The target, a nucleoside 2-deoxyribosyltransferase from Archaea: MADMGCRHKIYLSGPLFSAGEIAWGRELSSFLRERLANAGVQVIWPYELSINQLEPEEIFGENLRALDRCDLMVAILDGPLVDDGTAWEIGRFFLQGKKVLGIRTDIRKAGESERSRVNLMIEFSCLSISSNIDELYSELERQLD

The starting design, a minibinder of 92 residues: RRRRRRRRRLRPPDRKRIAYDIVQALKSTSRPGEYIHIDLDEGETADVVPEDKEYIVKMASMLLEFNGFTVIEQTDTTITIRRRGDDDDDAR

The two are predicted to dock like this:
Amino acid sequence: MADMGCRHKIYLSGPLFSAGEIAWGRELSSFLRERLANAGVQVIWPYELSINQLEPEEIFGENLRALDRCDLMVAILDGPLVDDGTAWEIGRFFLQGKKVLGIRTDIRKAGESERSRVNLMIEFSCLSISSNIDELYSELERQLD
Amino acid sequence: RRRRRRRRRLRPPDRKRIAYDIVQALKSTSRPGEYIHIDLDEGETADVVPEDKEYIVKMASMLLEFNGFTVIEQTDTTITIRRRGDDDDDAR
């Protein structure tokens, strides 16, 4: 009872279409959960939602509901281009005044110019974009106080 | 010859964070129709360099417009806003 409830809910956004993407998402979610086990932080990873037999509109509704319950986002920005579903979720978080911490381990540029790591709309909508897990965790700790 | 500033310069994520925190605090504490004035020359941001204060004002003002507030007046360091209501007949 004294532990109250969750202080923060982190939505882990990222593509989940390939074995590699799922493996990366699983690794990152596990890392965050292990490091934040005693911090009153819950990690919501959409791959784990019970949506397997749902129609597309129901899947959208479940994902949207999960997204809106969270107050922080960690967004995987890897890929030749940032995943369009991830980009959409980032935009919604930004407009809600909620913080997005991006991580891009992909060395290829995905922005409008050689200077841009990702598209301007995504880069501006993120509080920060880290290059690796350790950097991401450092920024996340700053946001969790 | 350049003058050295005595004020605090924020890391880019930290100035964004302040804007986000302003928005979330107002969403959770304000009431429909309430007028609110924010002055970055006061409180924890008072010693922040002018450039970062201006950034925070611009970012917070933009986010507030999307989050149920109307910006009445904005300067380089202040924001005056009103919380919009679903029903404005309670506004005085």

The site on the target draws on three stretches. Phe94, Leu95 and Gln96 end a helix that runs into the loop Gly97, Lys98 and Lys99. Helical Glu123 and Phe124 lead toward loop residues Cys126, Leu127 and Ser128, while Glu139, Arg142 and Gln143 lie on a later helix.

All structures and binding outcomes here are computed rather than measured. The starting design, which the model cannot place on the target with confidence, is the first parent. Each step edits the parent, meaning the best design so far, and is compared with it.

## Step 1: Positions 20 and 66

What does Tyr20His + Phe66Tyr do, with one edit in each of the binder's first two helices?

Prediction: The design is more likely to bind, by the model, and becomes the parent. It now has a defined pose, in which His20 rests against target Phe94, Gly97 and Lys99 and hydrogen-bonds to the Gly97 backbone. Binder Tyr66 lies against target Leu95. Histidine's compact, polar ring may suit a loop with exposed backbone, but either edit could account for the gain.

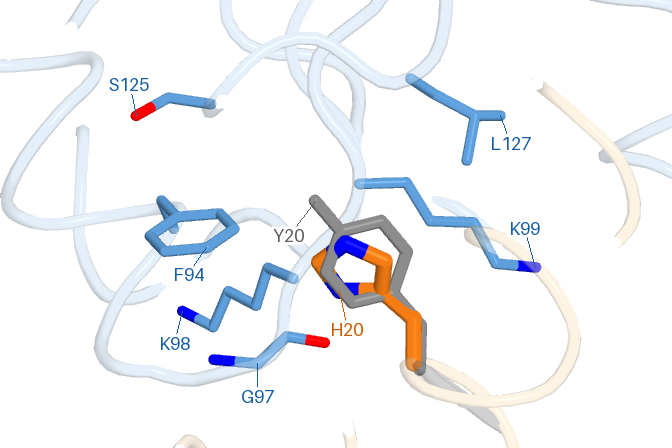
Tyr20His, with the old side chain in gray, the new one in orange, and target residues including Phe94, Gly97 and Lys99 in blue. In every panel, a dashed line is a polar contact in that particular model; the description keeps to bonds found in a majority of the models.

## Step 2: Positions 23 and 63

How does the design fare with Val23Gly + Leu63Tyr?

Prediction: Binding becomes far less likely, and the parent stays. In the parent, Val23 in helix 1 only grazes target Gly97, while Leu63 in helix 2 sits against target Phe94. The variant has no reliable pose. Glycine may loosen the helix, and tyrosine may be too bulky beside Phe94, though the two effects cannot be separated.

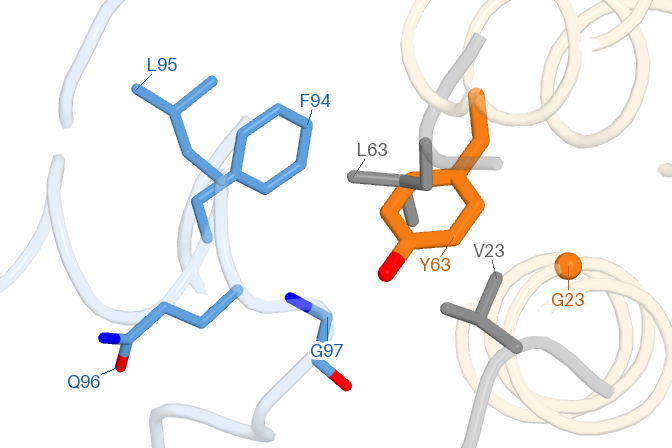
Val23Gly + Leu63Tyr beside target Phe94, Leu95, Gln96 and Gly97.

## Step 3: Position 21

What follows from Asp21Glu, which lengthens an acidic side chain in helix 1?

Prediction: This variant is less likely to bind, so Asp21 is kept. The aspartate forms a salt bridge with target Lys99, and with glutamate the model is unsure where the binder sits. Since the charge is the same, the reach or flexibility of the side chain probably matters.

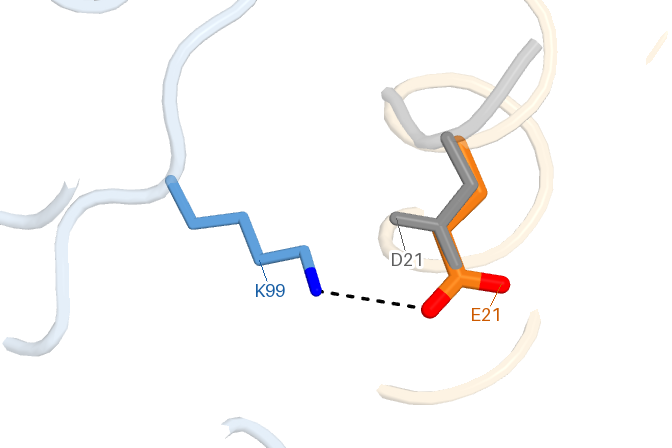
Asp21Glu with target Lys99.

## Step 4: Positions 13 and 66

What is the effect of Pro13Ala + Tyr66Leu?

Prediction: The model finds binding far less likely, and neither edit is carried forward. The parent's Pro13, early in helix 1, touches target Leu127 and Ser128, and its Tyr66 meets target Leu95. After the edits, no dependable pose remains. Leucine may cover Leu95 less well than a broad ring does, but this pair alone cannot show which edit is responsible.

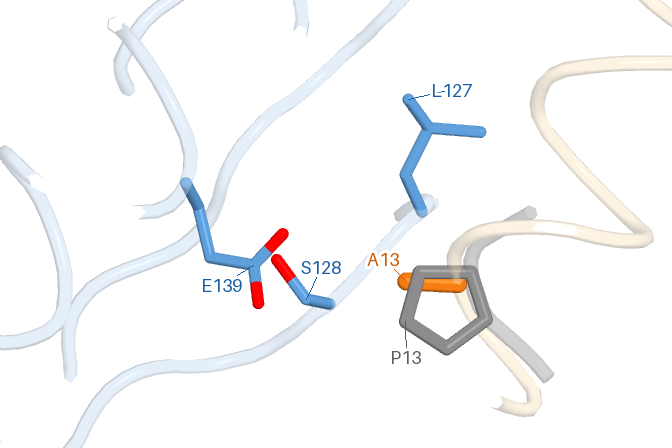
Pro13Ala near target Leu127, Ser128 and Glu139.

## Step 5: Position 17

What happens when Arg17Tyr puts an aromatic ring in helix 1?

Prediction: The design is far less likely to bind and is set aside. Arg17 lies against target Gln143 in the parent, whereas the tyrosine variant cannot be placed with confidence. A rigid ring may not fit where a flexible arginine can bend away.

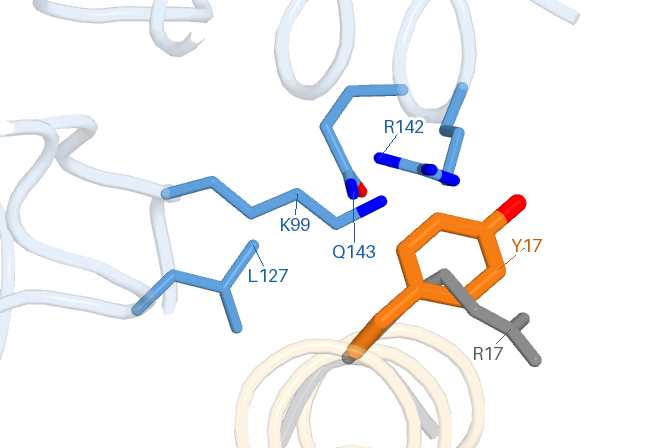
Arg17Tyr among target Lys99, Leu127, Arg142 and Gln143.

## Step 6: Position 70

How does Thr70Ser, in the binder's second strand, compare with the parent?

Prediction: It is about as likely to bind, and the parent keeps Thr70. Neither side chain makes a lasting contact with the target, which probably explains why losing a methyl group matters so little.

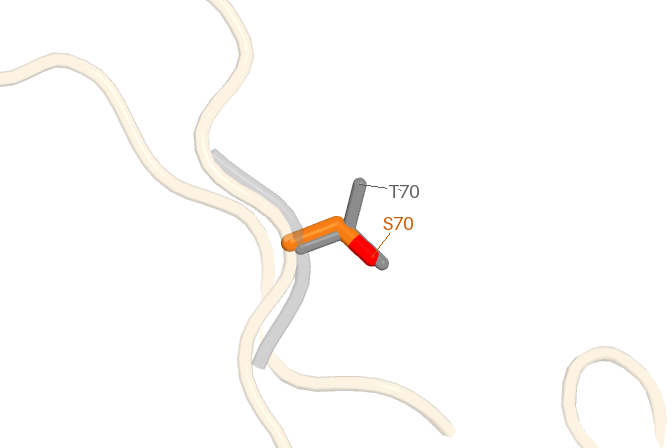
Thr70Ser, with no target residue near enough to be drawn.

## Step 7: Positions 16 and 27

What comes of Lys16Tyr + Lys27Tyr, replacing two lysines in helix 1?

Prediction: By the model, the pair makes binding far less likely, so both lysines stay. Binder Lys16 hydrogen-bonds to the backbone of target Phe124 and Cys126 and leans on Leu127. Binder Lys27 bonds to the backbone of target Gln96. The variant lacks a settled pose. Lysine's charged tip can donate hydrogen bonds to several carbonyl oxygens, a role that tyrosine may fail to fill at one or both positions.

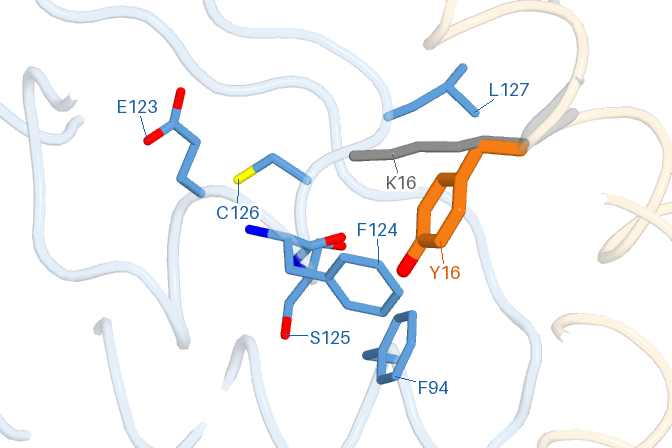
Lys16Tyr, laid onto the parent's pose, near target Phe124, Cys126 and Leu127.

## Step 8: Position 16

What does the single edit Lys16Ile do?

Prediction: The variant is far less likely to bind and is dropped. Isoleucine could in principle offer a nonpolar surface to target Leu127, but its side chain cannot make lysine's hydrogen bonds to the Phe124 and Cys126 backbone. The model no longer finds a convincing pose, suggesting that nonpolar contact is not enough here.

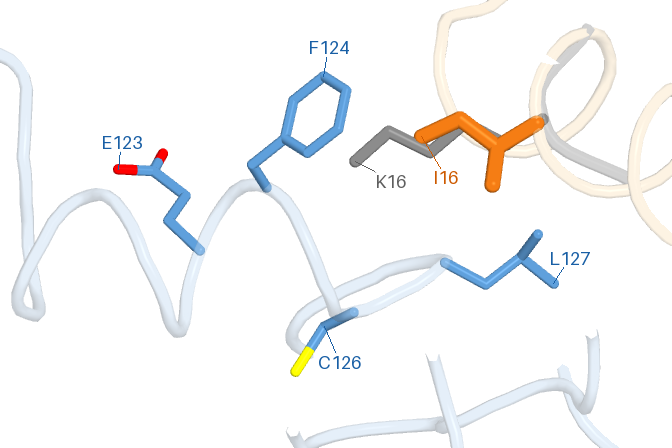
Lys16Ile, overlaid on the parent's pose, with target Glu123, Phe124, Cys126 and Leu127.

## Step 9: Position 63

How does the design respond to Leu63Ser in helix 2?

Prediction: Binding is far less likely, and Leu63 remains. The leucine presses against target Phe94, while the serine variant has no clear placement. Serine is probably too small and polar to cover that ring. Tyrosine also fared poorly here, although it came with a second edit.

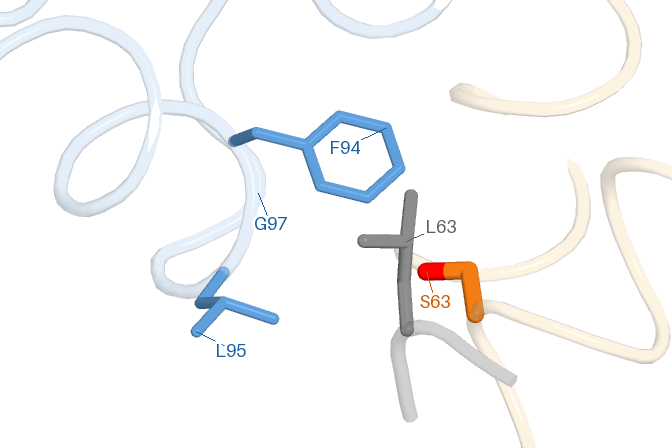
Leu63Ser beside target Phe94, Leu95 and Gly97.

## Step 10: Position 66

What does Tyr66Leu do on its own?

Prediction: It leaves the design far less likely to bind, so Tyr66 is retained. The parent's ring rests on target Leu95, and with leucine the pose becomes uncertain. The reach and flat face of an aromatic residue seem to matter. This edit is enough to explain step 4, leaving the effect of Pro13Ala open.

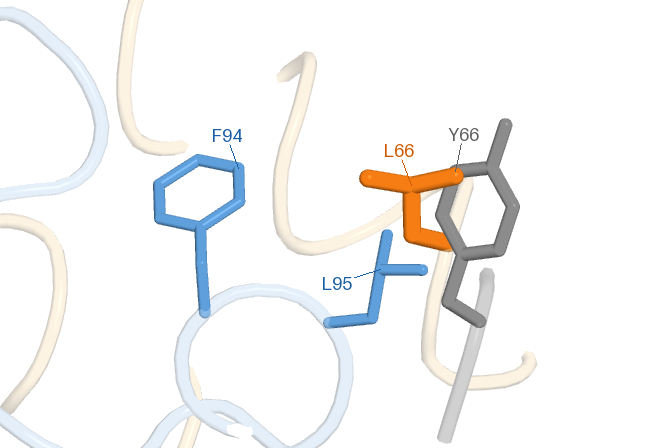
Tyr66Leu with target Phe94 and Leu95.

## Step 11: Position 67

What about Asn67Leu, in the loop after helix 2?

Prediction: The model rates this design far less likely to bind, and the parent stands. Asn67 hydrogen-bonds to the backbone of target Leu95 and touches Gln96, but the variant has no trustworthy pose. Leucine is similar in size and lacks the amide, so the lost bond at the end of the target's helix is a plausible cause.

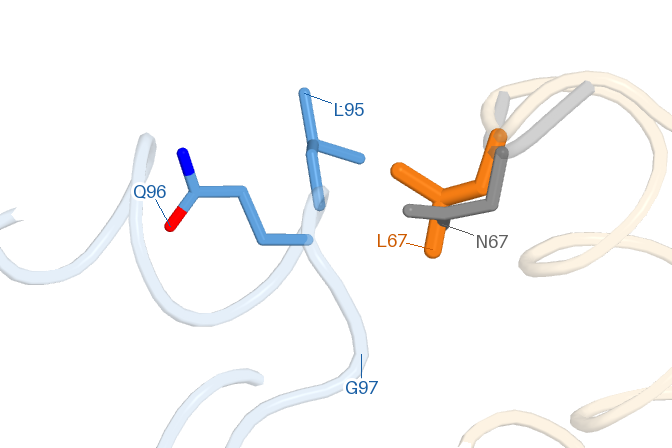
Asn67Leu, laid onto the parent's pose, near target Leu95, Gln96 and Gly97.

## Step 12: Positions 13 and 24

What results from Pro13Ala + Gln24Met, both in helix 1?

Prediction: The design is far more likely to bind, and both edits pass into the new parent. Ala13 keeps proline's contact with target Leu127 but not the one with Ser128. Gln24 had hydrogen-bonded to the backbone of target Gln96 and Gly97, whereas Met24 simply lies against Gly97.

Glycine leaves its backbone exposed, and a flexible, nonpolar methionine may cover it well. Alanine may also change how the start of the helix sits. Neither edit is isolated, and the contacts alone do not explain so large a gain.

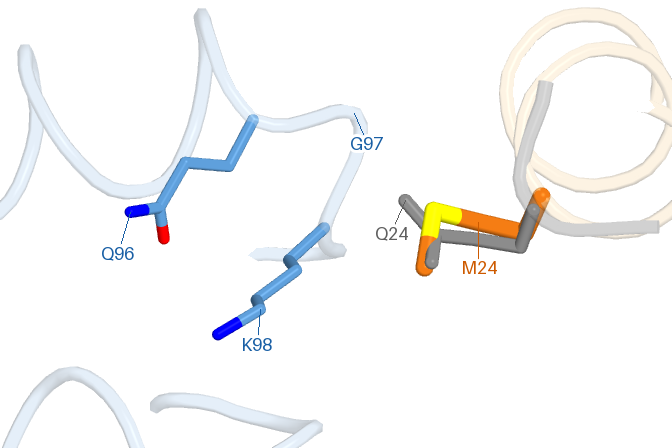
Gln24Met beside target Gln96, Gly97 and Lys98.

## Step 13: Position 59

How does Met59Leu, a swap between nonpolar residues in helix 2, turn out?

Prediction: Binding becomes more likely, and Leu59 is carried forward. Methionine touched target Phe94, and leucine touches both Phe94 and Phe124. Its branched end appears to fit this pair of aromatic rings better, linking two stretches of the site.

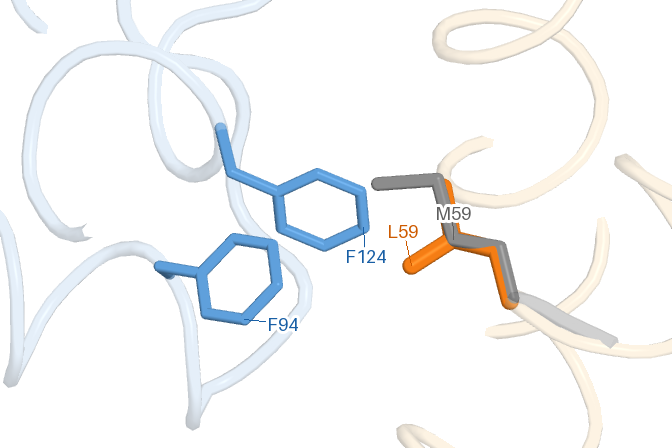
Met59Leu with target Phe94 and Phe124.

## Step 14: Position 17

What happens when Arg17Ala shortens a helix 1 side chain to a methyl group?

Prediction: This design is more likely to bind and takes over as the parent. Arginine's contact with target Gln143 gives way to alanine's with Leu127. Elsewhere, binder Asp14 gains a salt bridge to target Arg142. A small residue may let the helix settle against the target, which also fits the poor result with tyrosine. Removing a positive charge near Arg142 may contribute, but tyrosine removed it too.

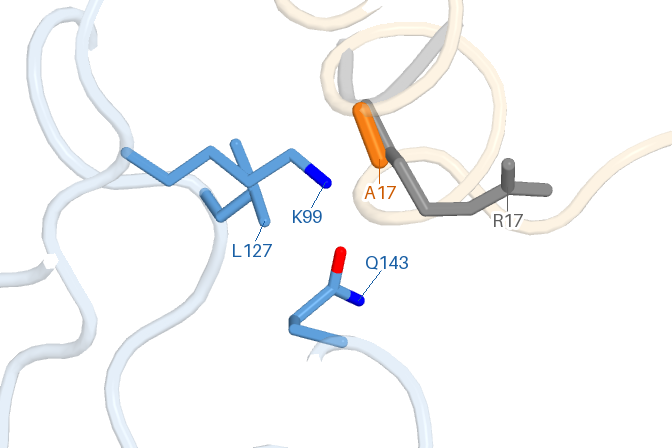
Arg17Ala near target Lys99, Leu127 and Gln143.

## Step 15: Position 27

What is the outcome of Lys27Thr, farther along helix 1?

Prediction: The edit makes binding far less likely and is not kept. Lys27 reaches the backbone of target Gln96 with a hydrogen bond, while threonine holds no consistent contact with the target. It is probably too short to span the gap, and its branching near the backbone is also less suited to a helix.

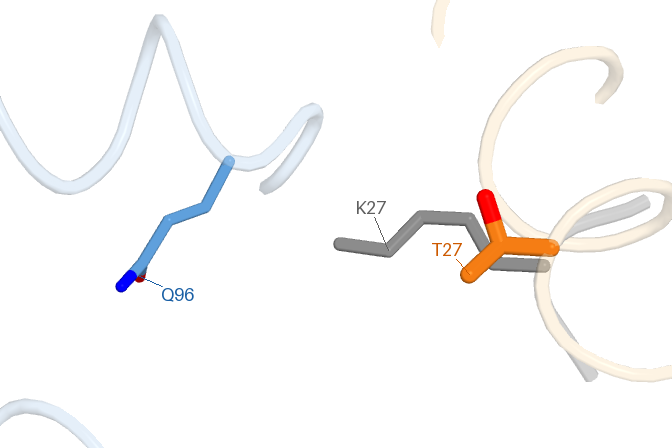
Lys27Thr with target Gln96.

## Step 16: Position 16

How does Lys16Trp fare?

Prediction: With tryptophan the design is far less likely to bind, so Lys16 stays. The model cannot settle on a pose to replace the one in which lysine bonds to the backbone of target Phe124 and Cys126 and touches Leu127. Tryptophan has a hydrogen-bond donor, but it is fixed in a bulky ring that probably cannot serve both backbone groups.

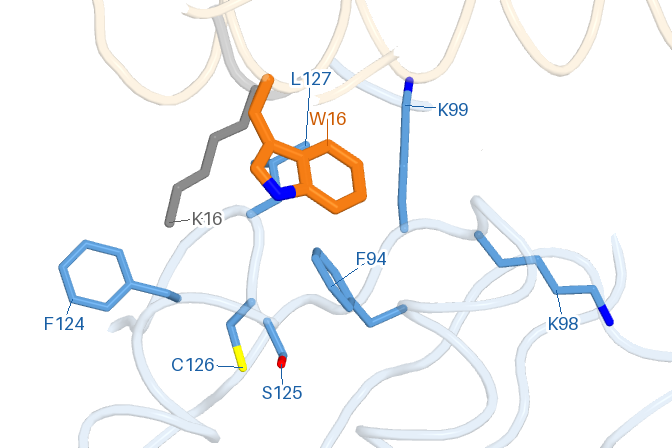
Lys16Trp among target residues including Phe94, Phe124, Cys126 and Leu127.

## Step 17: Positions 16 and 62

What does Lys16Asp + Met62Tyr bring?

Prediction: Binding is far less likely by the model, and both edits are discarded. In the parent, Lys16 bonds to the target backbone and Met62, in helix 2, touches target Phe94. The variant's placement is unresolved. A short, negative aspartate is a poor partner for carbonyl oxygens, and the other results at position 16 suggest that losing lysine could suffice. The separate effect of Met62Tyr is unknown.

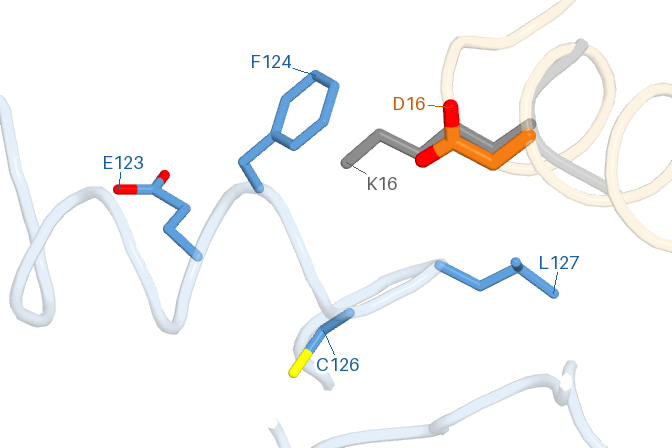
Lys16Asp, overlaid on the parent's pose, near target Glu123, Phe124, Cys126 and Leu127.

## Step 18: Position 24

What changes with Met24His in helix 1?

Prediction: The design is less likely to bind, and Met24 is kept. In this parent the methionine lies across target Gly97 and Lys98, whereas histidine makes no persistent contact. A stiffer, more polar ring may follow the loop's surface less well.

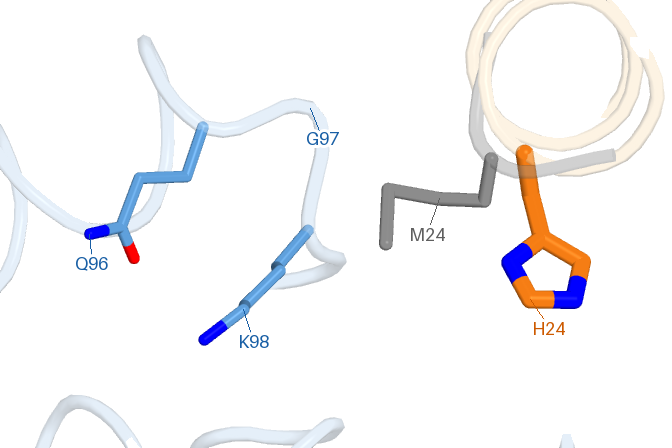
Met24His beside target Gln96, Gly97 and Lys98.

## The resulting design

The best design overall: RRRRRRRRRLRPADRKAIAHDIVMALKSTSRPGEYIHIDLDEGETADVVPEDKEYIVKLASMLLEYNGFTVIEQTDTTITIRRRGDDDDDAR

It carries Pro13Ala + Arg17Ala + Tyr20His + Gln24Met + Met59Leu + Phe66Tyr. By the model, it is far more likely to bind than the starting design, and its interface is predicted with confidence.

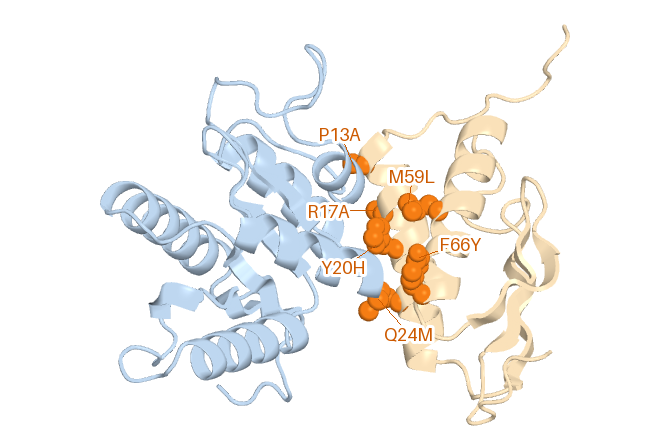
The whole final complex, with the target in pale blue, the binder in pale orange and the side chains that differ from the start as orange spheres.

## What does this target want from a binder?

The predictions favor hydrogen-bond donors that reach the target's exposed backbone. Binder Lys16 serves target Phe124 and Cys126, Lys27 serves Gln96, and Asn67 serves Leu95. Binder His20, introduced as part of a pair, bonds to target Gly97 and Lys98 in the final design.

They also favor nonpolar cover. In binder helix 2, Leu59, Met62 and Leu63 gather on target Phe94, with Leu59 extending to Phe124, and aromatic Tyr66 covers target Leu95. In helix 1, small Ala13 and Ala17 meet target Leu127, and flexible Met24 lies over target Gly97 and Lys98.

Salt bridges complete the modelled interface, joining binder Asp21 to target Lys99, Asp14 to Arg142, and Arg11 to Glu139. Binder Arg11 also lies against the like-charged target Arg142, and no edit tested it.

The predictions argue against replacing the binder's donors at 16, 27 and 67, a bulky ring at 17, a longer acid at 21, histidine at 24, a small polar residue at 63, and leucine in place of the ring at 66.